Designing an antibody against a biotin carboxyl carrier protein

The target is the biotin carboxyl carrier protein subunit of acetyl-CoA carboxylase from Comamonadaceae.

Target sequence: MKKIHSEISGSVWKVLVQPGQRVLAGEGLLIVESMKMEIPVDAPADGTVREVFVNEGEAVADGQWLVTLD

Starting antibody Fv: VH: EVQLQQSGAELVRAGSSVKMSCKASGYTFTDYYMNWVKQRPGQGLEWIGYISPDDGYIKYNEKFKGKTTLTVDKSSSTAYMQLRSLTSEDSAVYFCARGEILDGANLFDYWGQGTTLTVSS VL: DIQMTQTTSSLSASLGDRVTISCRASQDIDGNLNWYQQKPDGTVKLLIYYASNLYSGVPSRFSGSGSGTDYSLTISNLEQEDIATYFCQQYLKSPFTFGGGTKLEIK

Predicted complex (target, then binder):
């Protein structure tokens, strides 16, 4: 189980995955918009999405827990 | 009531290491980040880094990455900061501060009393 | 790194005055800014988060404003207990950085 934290403060522009979805290392999990830039949050390793804690449009902070991968 | 109790003042020789503590009480230790902040006399505040007690996630200010090690002990609700290879530039007051995420803001809502470090040559 | 500048390092005001403390970021931080108060004894408290939100328990005479690169903390009806140094801090991205502080004295 791996917790995926935001690297920057901003807002969730897109959520690209859902619980139960298999992902590969480097695959996009969601996109954070910060200062009009779209910053992807990518899977650090192969895994299965266990839970997504944020919704599109939601404000997020640097360090916030976004996704759990199994 | 939320409290962060820091360890006492330290007088240490240049070249040595020091490990200081921040004991948390009055809240669930693993629910909040712990930040560390340096304040030199007559100077502003410098953020050193944070640690999540829950999963050990750490982010350092790059300036301090080779100088500092952040750790936690969940069983005692205590955060630690170790400073290595001490020089006179490390003489400062060091604060721990609880990190709260509120409405997308990252804020330091409770601060410890500070630990004064004096490095002698 | 995002630099935070408080150009006024100290200021003096009278009890009952309205004072404004300025903070400028080296780039747009989209309101991701907090204000802290450090009392003379070293005690630090959060006053304002996300540029303008008053933290719980903070007197309403404190207010924050600003956007983009320019931010302000305003203290209306200055009281003796407001003698302190005030710091802004950005949290848009690490390293989180603080302004140099503005020391407020009562004359």
């Amino acid at each position: 189980m791996k917790k995926i934290h935001s690297e920057i403060s901003g807002s969730v522009w897109k959520v690209l995955v859902q619980p139960g979805q298999r992902v590969l290392a480097g695959e996009g999990l969601l996109i954070v918009e910060s200062m009009k830039m779209e910053i992807p949050v990518d899977a650090p390793a192969d895994g299965t999405v266990r839970e997504v804690f944020v919704n599109e449009g939601e404000a997020v902070a640097d360090g916030q827990w976004l996704v759990t991968l199994d | 009531e939320v409290q962060l109790q820091q360890s006492g003042a330290e007088l240490v020789r240049a070249g040595s290491s020091v490990k200081m503590s921040c004991k948390a009480s009055g809240y669930t230790f693993t629910d909040y980040y712990m930040n560390w902040v340096k304040q030199r006399p007559g100077q502003g505040l410098e953020w050193i880094g944070y640690i999540s007690p829950d999963d050990g996630y750490i982010k350092y200010n790059e300036k301090f990455k080779g100088k500092t090690t952040l750790t936690v002990d969940k069983s005692s609700s205590t955060a630690y900061m170790q400073l290595r290879s001490l020089t006179s530039e490390d003489s400062a007051v060091y604060f721990c501060a609880r990190g709260e995420i509120l409405d997308g803001a990252n804020l330091f809502d409770y601060w410890g009393q500070g630990t004064t470090l004096t490095v002698s040559s | 790194d995002i630099q935070m500048t408080q150009t006024t390092s100290s200021l003096s005001a009278s009890l009952g005055d309205r004072v404004t403390i300025s903070c400028r970021a080296s780039q747009d931080i989209d309101g991701n800014l907090n204000w802290y108060q450090q009392k003379p004894d070293g005690t630090v408290k959060l006053l304002i988060y996300y540029a303008s939100n008053l933290y719980s328990g903070v007197p309403s005479r404190f207010s924050g404003s600003g956007s983009g690169t320019d931010y302000s903390l305003t203290i209306s009806n200055l009281e003796q207990e407001d003698i302190a140094t005030y710091f802004c801090q950005q949290y848009l991205k690490s390293p989180f950085t603080f302004g140099g502080g503005t020391k407020l004295e009562i004359k």

All structures and outcomes here come from computational predictions of the interface, not from measurements. Numbering is sequential along each chain; HC and LC mark the antibody's heavy and light chains, and unmarked residues are the target's.

The first step changes HC Leu107 to Ile, LC Asn32 to Asp and LC Leu92 to Phe. HC Leu107 has no stable contact, LC Asn32 grazes Ser9, and LC Leu92, in CDR-L3, packs against Ser9 and Met35 and shares a backbone hydrogen bond with Ser9. If the budget covers only improvements, does this variant qualify? It doesn't; predicted binding goes down. The model cannot place it reliably, so the cause is unclear.

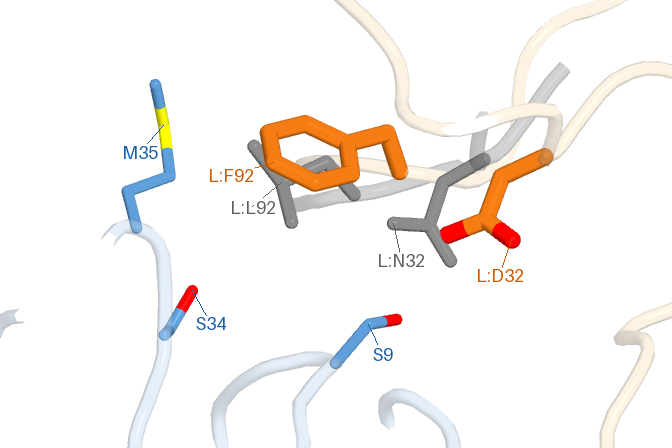
LC Leu92 to Phe and LC Asn32 to Asp near Ser9, Ser34 and Met35, with old side chains gray, new ones orange and target residues blue. Only one of the repeated predictions is pictured each time, with dashes for its possible hydrogen bonds; the description keeps to bonds found in a majority of the models.

LC Ser94, in CDR-L3, hydrogen-bonds to Asp62 through its backbone. Does LC Ser94 to Val improve binding, or is it a liability? Here it is a predicted liability, with no dependable binding position. Valine keeps the backbone groups, so its branched side chain may suit these particular surroundings poorly.

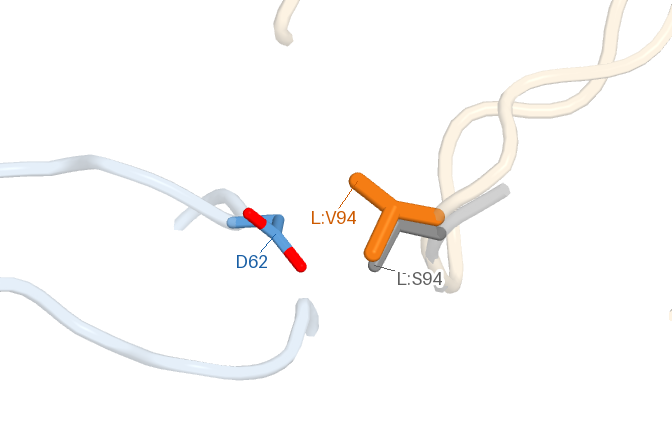
LC Ser94 to Val beside Asp62.

Nearby, LC Phe96 rests against Asp62. True or false: LC Phe96 to Pro changes binding very little. False; predicted binding deteriorates, and the complex becomes uncertain. Proline removes the aromatic surface and constrains the backbone, either of which could unsettle the loop.

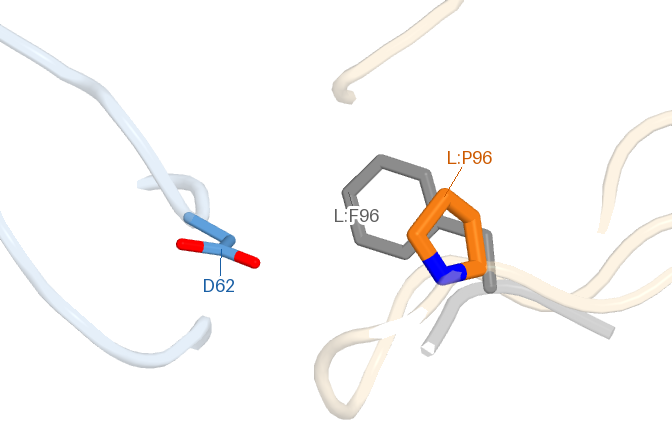
LC Phe96 to Pro beside Asp62.

The next step changes HC Asp55 to Gly and HC Gly104 to Ser. HC Asp55, in CDR-H2, lies against Lys3 and hydrogen-bonds to His5, while HC Gly104, in CDR-H3, skims Ala59, Val60 and Ala61. Is the pair worth paying for? No; predicted binding falls, and no clear arrangement emerges. Losing the aspartate or crowding the glycine's site could be responsible. The starting design remains the best design so far.

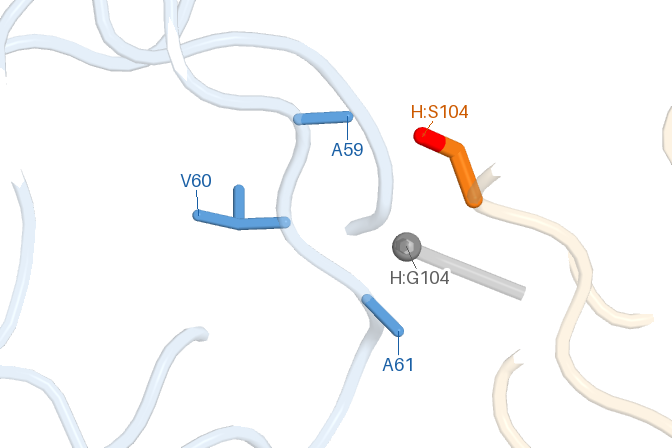
HC Gly104 to Ser near Ala59, Val60 and Ala61.

Now HC Glu100 changes to Asp and LC Lys93 to Ile. HC Glu100, in CDR-H3, has no lasting contact, and LC Lys93 leans on Ile8. Do these edits help or hurt? They improve predicted binding greatly, and both are carried forward. HC Asp100 still makes no stable contact, while LC Ile93 settles against Met35. HC Lys59 loses its salt bridge to Glu7, and LC Asp28 leaves Met35. Pairing isoleucine with a nonpolar methionine plausibly helps, though neither edit is tested alone.

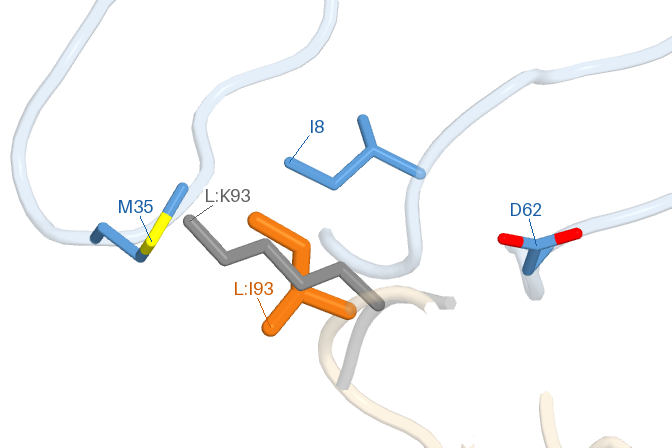
LC Lys93 to Ile with Ile8, Met35 and Asp62.

Consider HC Tyr57 to Ser, HC Asn106 to Tyr and LC Tyr50 to Glu. HC Tyr57 lies against His5, HC Asn106 hydrogen-bonds to the Asp62 backbone, and LC Tyr50, in CDR-L2, brushes Ala59. True or false: binding stays about level with the best design so far. False; predicted binding deteriorates sharply, with no trustworthy placement. Stripping the aromatic rings from beside His5 and Ala59 may contribute.

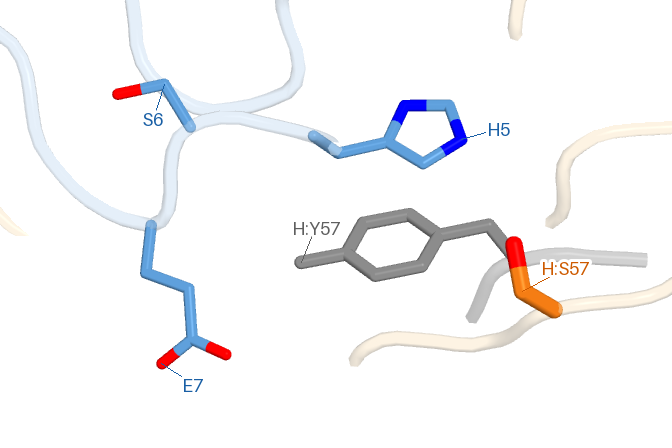
HC Tyr57 to Ser near His5, Ser6 and Glu7, with the variant overlaid on the earlier design's pose.

The following step combines HC Tyr50 to Arg, HC Tyr57 to Arg and LC Ser94 to Val. In CDR-H2, HC Tyr50 hydrogen-bonds to Asp62 and the Gly63 backbone, and HC Tyr57 rests on His5. LC Ser94 now only grazes Asp62. Does this set earn a place in the budget? It does; predicted binding goes up, and all three edits stay.

HC Arg50 forms a salt bridge with Asp62 and hydrogen-bonds to its backbone. HC Arg57 both packs against His5 and hydrogen-bonds to it, while LC Val94 just brushes Asp62. HC Tyr33 and HC Asp55 lose their hydrogen bonds to His5, and LC Phe96 no longer packs against Asp62. Added positive charge probably suits this acidic patch. The valine that hurt earlier is at least tolerated in this company.

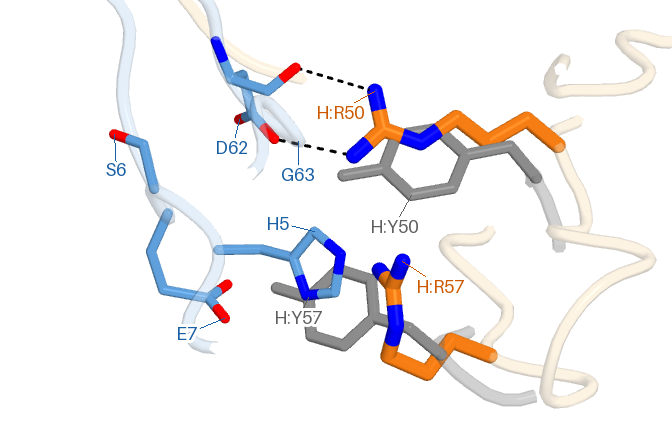
HC Tyr50 to Arg and HC Tyr57 to Arg with His5, Glu7, Asp62 and Gly63.

In CDR-H3, HC Ile101 nestles against Ala61, Gly63 and Gln64, and HC Gly104 skims the same stretch. Are HC Ile101 to Ser and HC Gly104 to Ile an asset or a liability? They are a large predicted liability, leaving the complex unresolved. Serine gives up nonpolar surface, and isoleucine adds bulk where there may be little room.

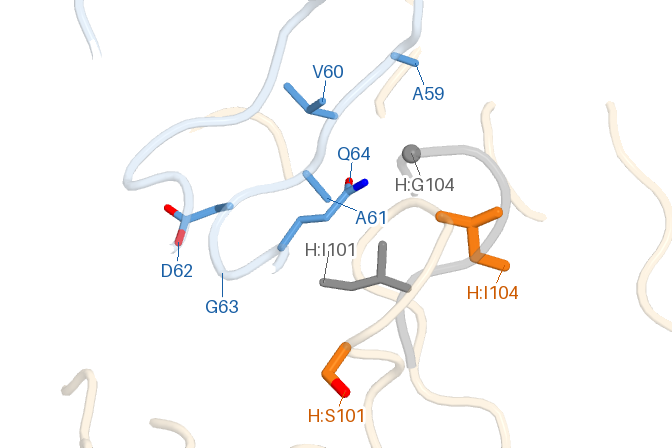
HC Ile101 to Ser and HC Gly104 to Ile along Ala59 to Gln64, with the variant overlaid on the earlier design's pose.

Another step changes that same HC Ile101 to Glu, along with LC Leu92 to Asn. The leucine currently sits against Ser9. True or false: these edits make little difference. False; predicted binding is far weaker, and the antibody's position is uncertain. Both edits make a nonpolar contact polar, and glutamate may also be repelled by nearby Asp62.

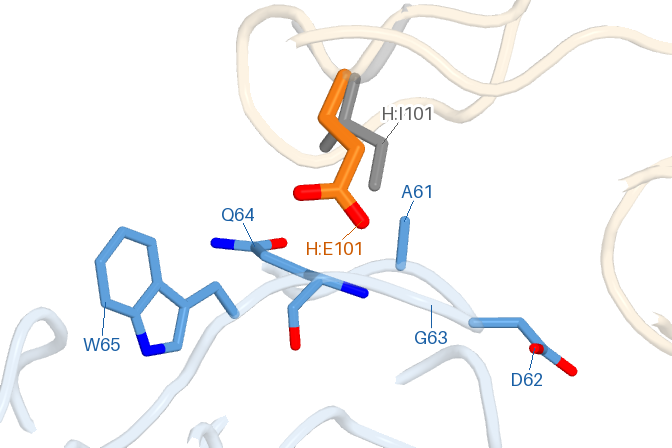
HC Ile101 to Glu near Ala61, Asp62, Gly63 and Gln64, with the variant overlaid on the earlier design's pose.

Next come HC Tyr33 to Trp, HC Asp54 to Gln and LC Asp28 to Tyr. HC Tyr33, in CDR-H1, packs against Gly63 and hydrogen-bonds to its backbone, HC Asp54 forms a salt bridge with Lys3, and LC Asp28 has no stable contact. Would this variant justify the expense? No; predicted binding plunges, and no reliable complex appears. The loss of the tyrosine hydroxyl or of the charge facing Lys3 could explain it.

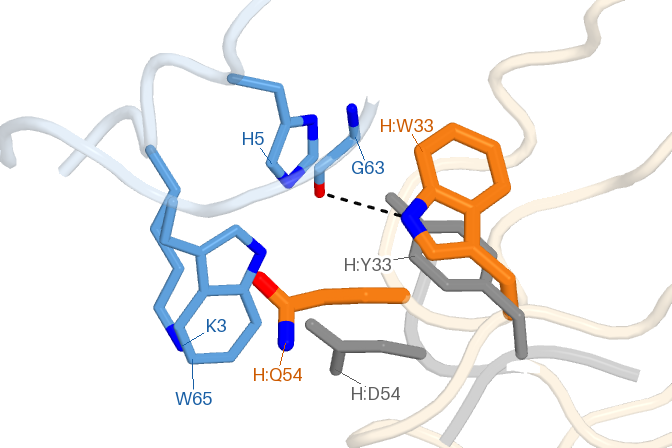
HC Tyr33 to Trp and HC Asp54 to Gln with Lys3, His5, Gly63 and Trp65.

HC Arg50 holds Asp62 by both side chain and backbone. Does HC Arg50 to Tyr, restoring the original residue, help or hurt? It hurts predicted binding badly, and the model finds no convincing fit. This lone edit shows that the current design depends on the arginine, probably because neutral tyrosine cannot form the salt bridge.

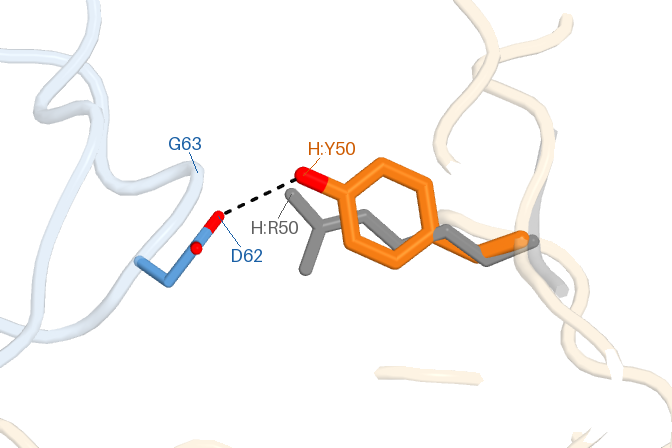
HC Arg50 to Tyr beside Asp62 and Gly63.

Now take HC Arg50 to Lys, HC Asp54 to Trp and LC Val94 to Arg. The old residues respectively grip Asp62, pair with Lys3 and graze Asp62. True or false: binding is largely unchanged. False; predicted binding collapses, with no clear placement. Lysine keeps the charge but lacks arginine's broad hydrogen-bonding head, although the missing partner for Lys3 or crowding by LC Arg94 could matter as much.

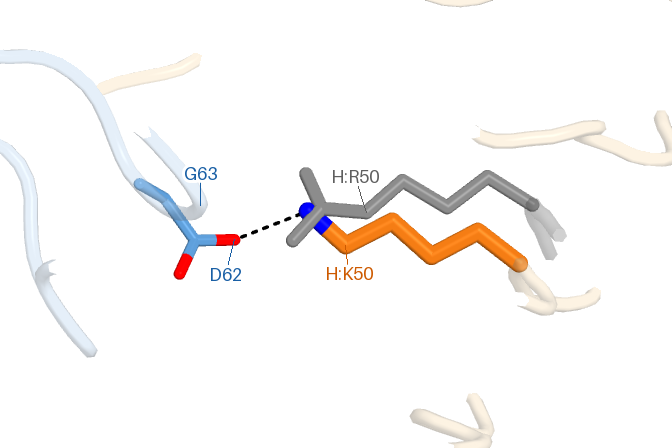
HC Arg50 to Lys beside Asp62 and Gly63.

HC Arg57 packs against and hydrogen-bonds to His5, and HC Ile101 covers Ala61, Gly63 and Gln64. Do HC Arg57 to His and HC Ile101 to Leu qualify for the budget? They don't; predicted binding goes far down. HC His57 keeps the packing but not the hydrogen bond, and HC Leu101 no longer packs against Gly63. HC Lys59 loses its bonds to Asp62 and the Glu7 backbone, and LC Tyr50 comes off Ala59. New packing by HC Asp55 on Lys3, and by LC Asp28 and LC Asp30 on Met35, apparently cannot compensate.

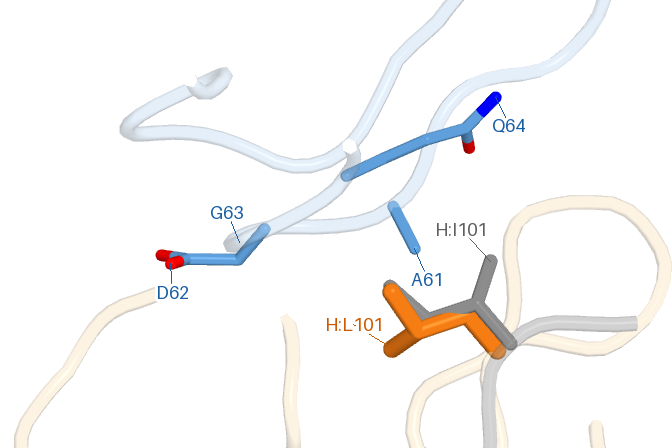
HC Ile101 to Leu with Ala61, Asp62, Gly63 and Gln64.

A further step changes HC Asp54 to Lys, HC Lys59 to Leu and HC Asn106 to Ser. HC Asp54 pairs with Lys3, and HC Asn106 bonds to the Asp62 backbone. HC Lys59, in CDR-H2, forms salt bridges with Glu7 and Asp62 and bonds to the Glu7 backbone. Is this an improvement or a liability? It is a severe predicted liability, with no settled structure for the complex. Facing Lys3 with a like charge while taking a partner from the acidic residues is a likely cause.

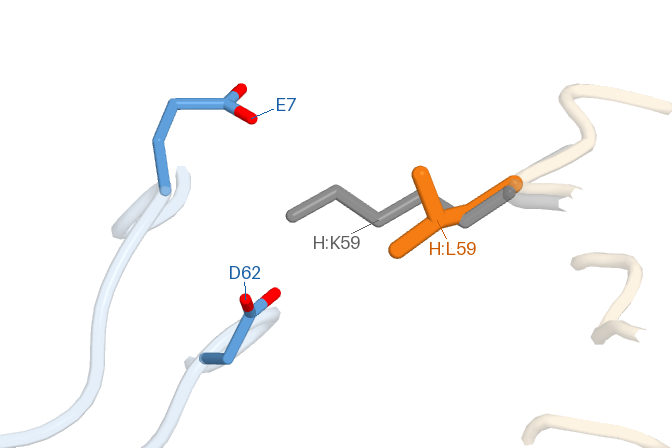
HC Lys59 to Leu near Glu7 and Asp62, with the variant overlaid on the earlier design's pose.

HC Gly104 lightly touches Ala59, Val60, Ala61 and Gln64. True or false: HC Gly104 to Arg hardly affects binding. False; predicted binding deteriorates steeply. The arginine packs against Ala59, and the LC Leu92 backbone regains a hydrogen bond to Ser9. However, LC Tyr50 loses Ala59, and HC Arg50 loses its bond to the Asp62 backbone. A side chain here may displace better contacts, which would also fit the serine and isoleucine variants.

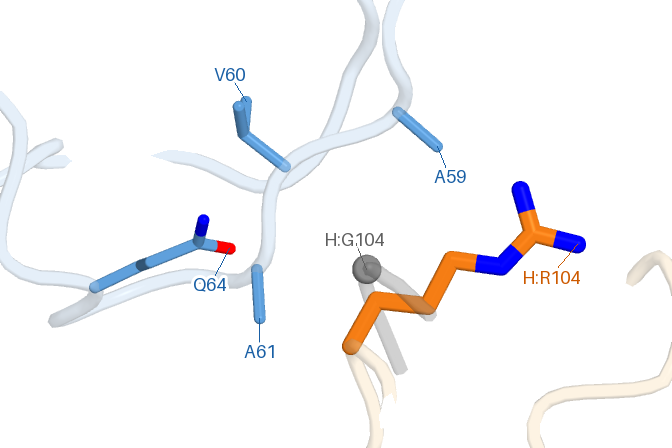
HC Gly104 to Arg with Ala59, Val60, Ala61 and Gln64.

HC Asn106, in CDR-H3, hydrogen-bonds to the Asp62 backbone. With money only for improvements, does HC Asn106 to Phe qualify? It qualifies; predicted binding rises, and the edit is kept. The hydrogen bond disappears and the ring only brushes Ala61 and Asp62, but HC Arg50 now packs against Asp62 as well. The benefit may be indirect, since the ring's own contacts do little to explain it.

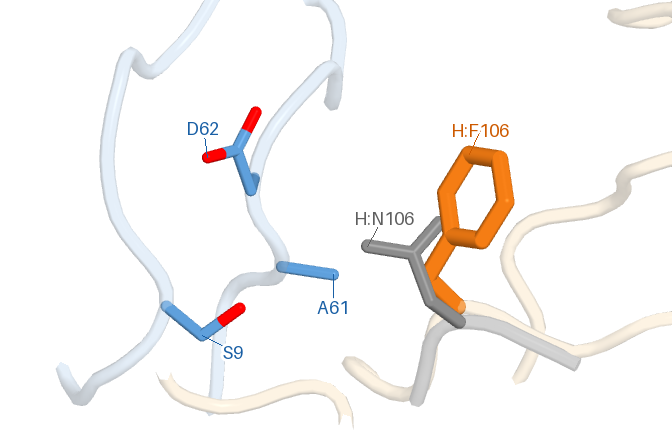
HC Asn106 to Phe near Ser9, Ala61 and Asp62.

HC Phe106 skims Ala61 and Asp62, and LC Tyr50 rests on Ala59. Do HC Phe106 to Tyr and LC Tyr50 to Ile help or hurt? They hurt predicted binding greatly. HC Tyr106 keeps the same light touch, while LC Ile50 makes no stable contact. Losing the ring against Ala59 is a plausible reason, but a cost from the added hydroxyl cannot be excluded.

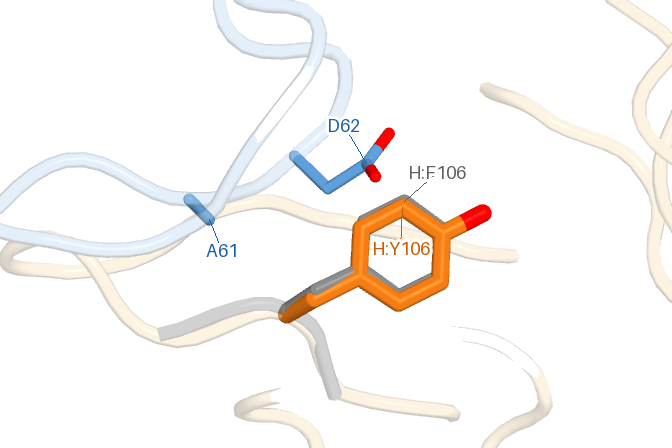
HC Phe106 to Tyr beside Ala61 and Asp62.

The best design overall carries HC Tyr50 to Arg, HC Tyr57 to Arg, HC Glu100 to Asp, HC Asn106 to Phe, LC Lys93 to Ile and LC Ser94 to Val. It is predicted to bind far better than the start, with a confidently modelled interface.

Final sequence: VH: EVQLQQSGAELVRAGSSVKMSCKASGYTFTDYYMNWVKQRPGQGLEWIGRISPDDGRIKYNEKFKGKTTLTVDKSSSTAYMQLRSLTSEDSAVYFCARGDILDGAFLFDYWGQGTTLTVSS VL: DIQMTQTTSSLSASLGDRVTISCRASQDIDGNLNWYQQKPDGTVKLLIYYASNLYSGVPSRFSGSGSGTDYSLTISNLEQEDIATYFCQQYLIVPFTFGGGTKLEIK

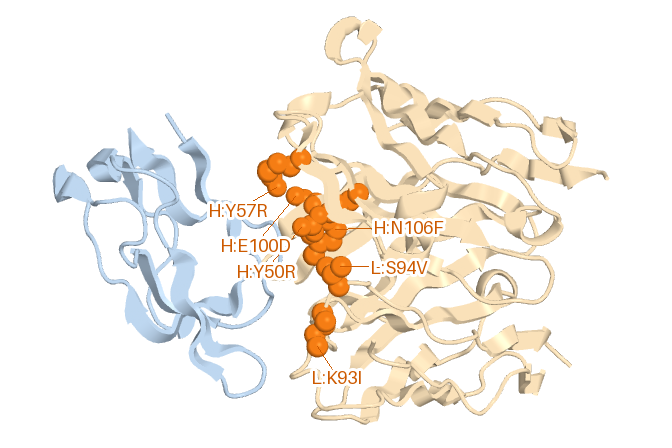
The final complex, with the target pale blue, the antibody pale orange and side chains that differ from the start as orange spheres.

The predictions favor matching this target's charges: HC Arg50 and HC Lys59 at the acidic loop residues Asp62 and Glu7, and HC Asp54 opposite Lys3. His5, on the same strand as Lys3, suits a side chain that both packs and hydrogen-bonds, such as HC Arg57.

They also favor nonpolar and aromatic cover: HC Ile101 on Ala61 and Gln64, HC Tyr33 on Gly63 with a hydrogen bond to its backbone, LC Tyr50 on Ala59, LC Leu92 on Ser9 and LC Ile93 on Met35. The LC Tyr91 backbone also bonds to Ser9, and phenylalanine is preferred to asparagine at HC 106.

Single edits argue against tyrosine at HC 50 in the improved design, arginine in place of HC Gly104 and proline at LC 96. Less certainly, because those edits came in groups, the predictions discourage removing the acid at HC 54, making HC 101 polar or taking the ring from LC 50.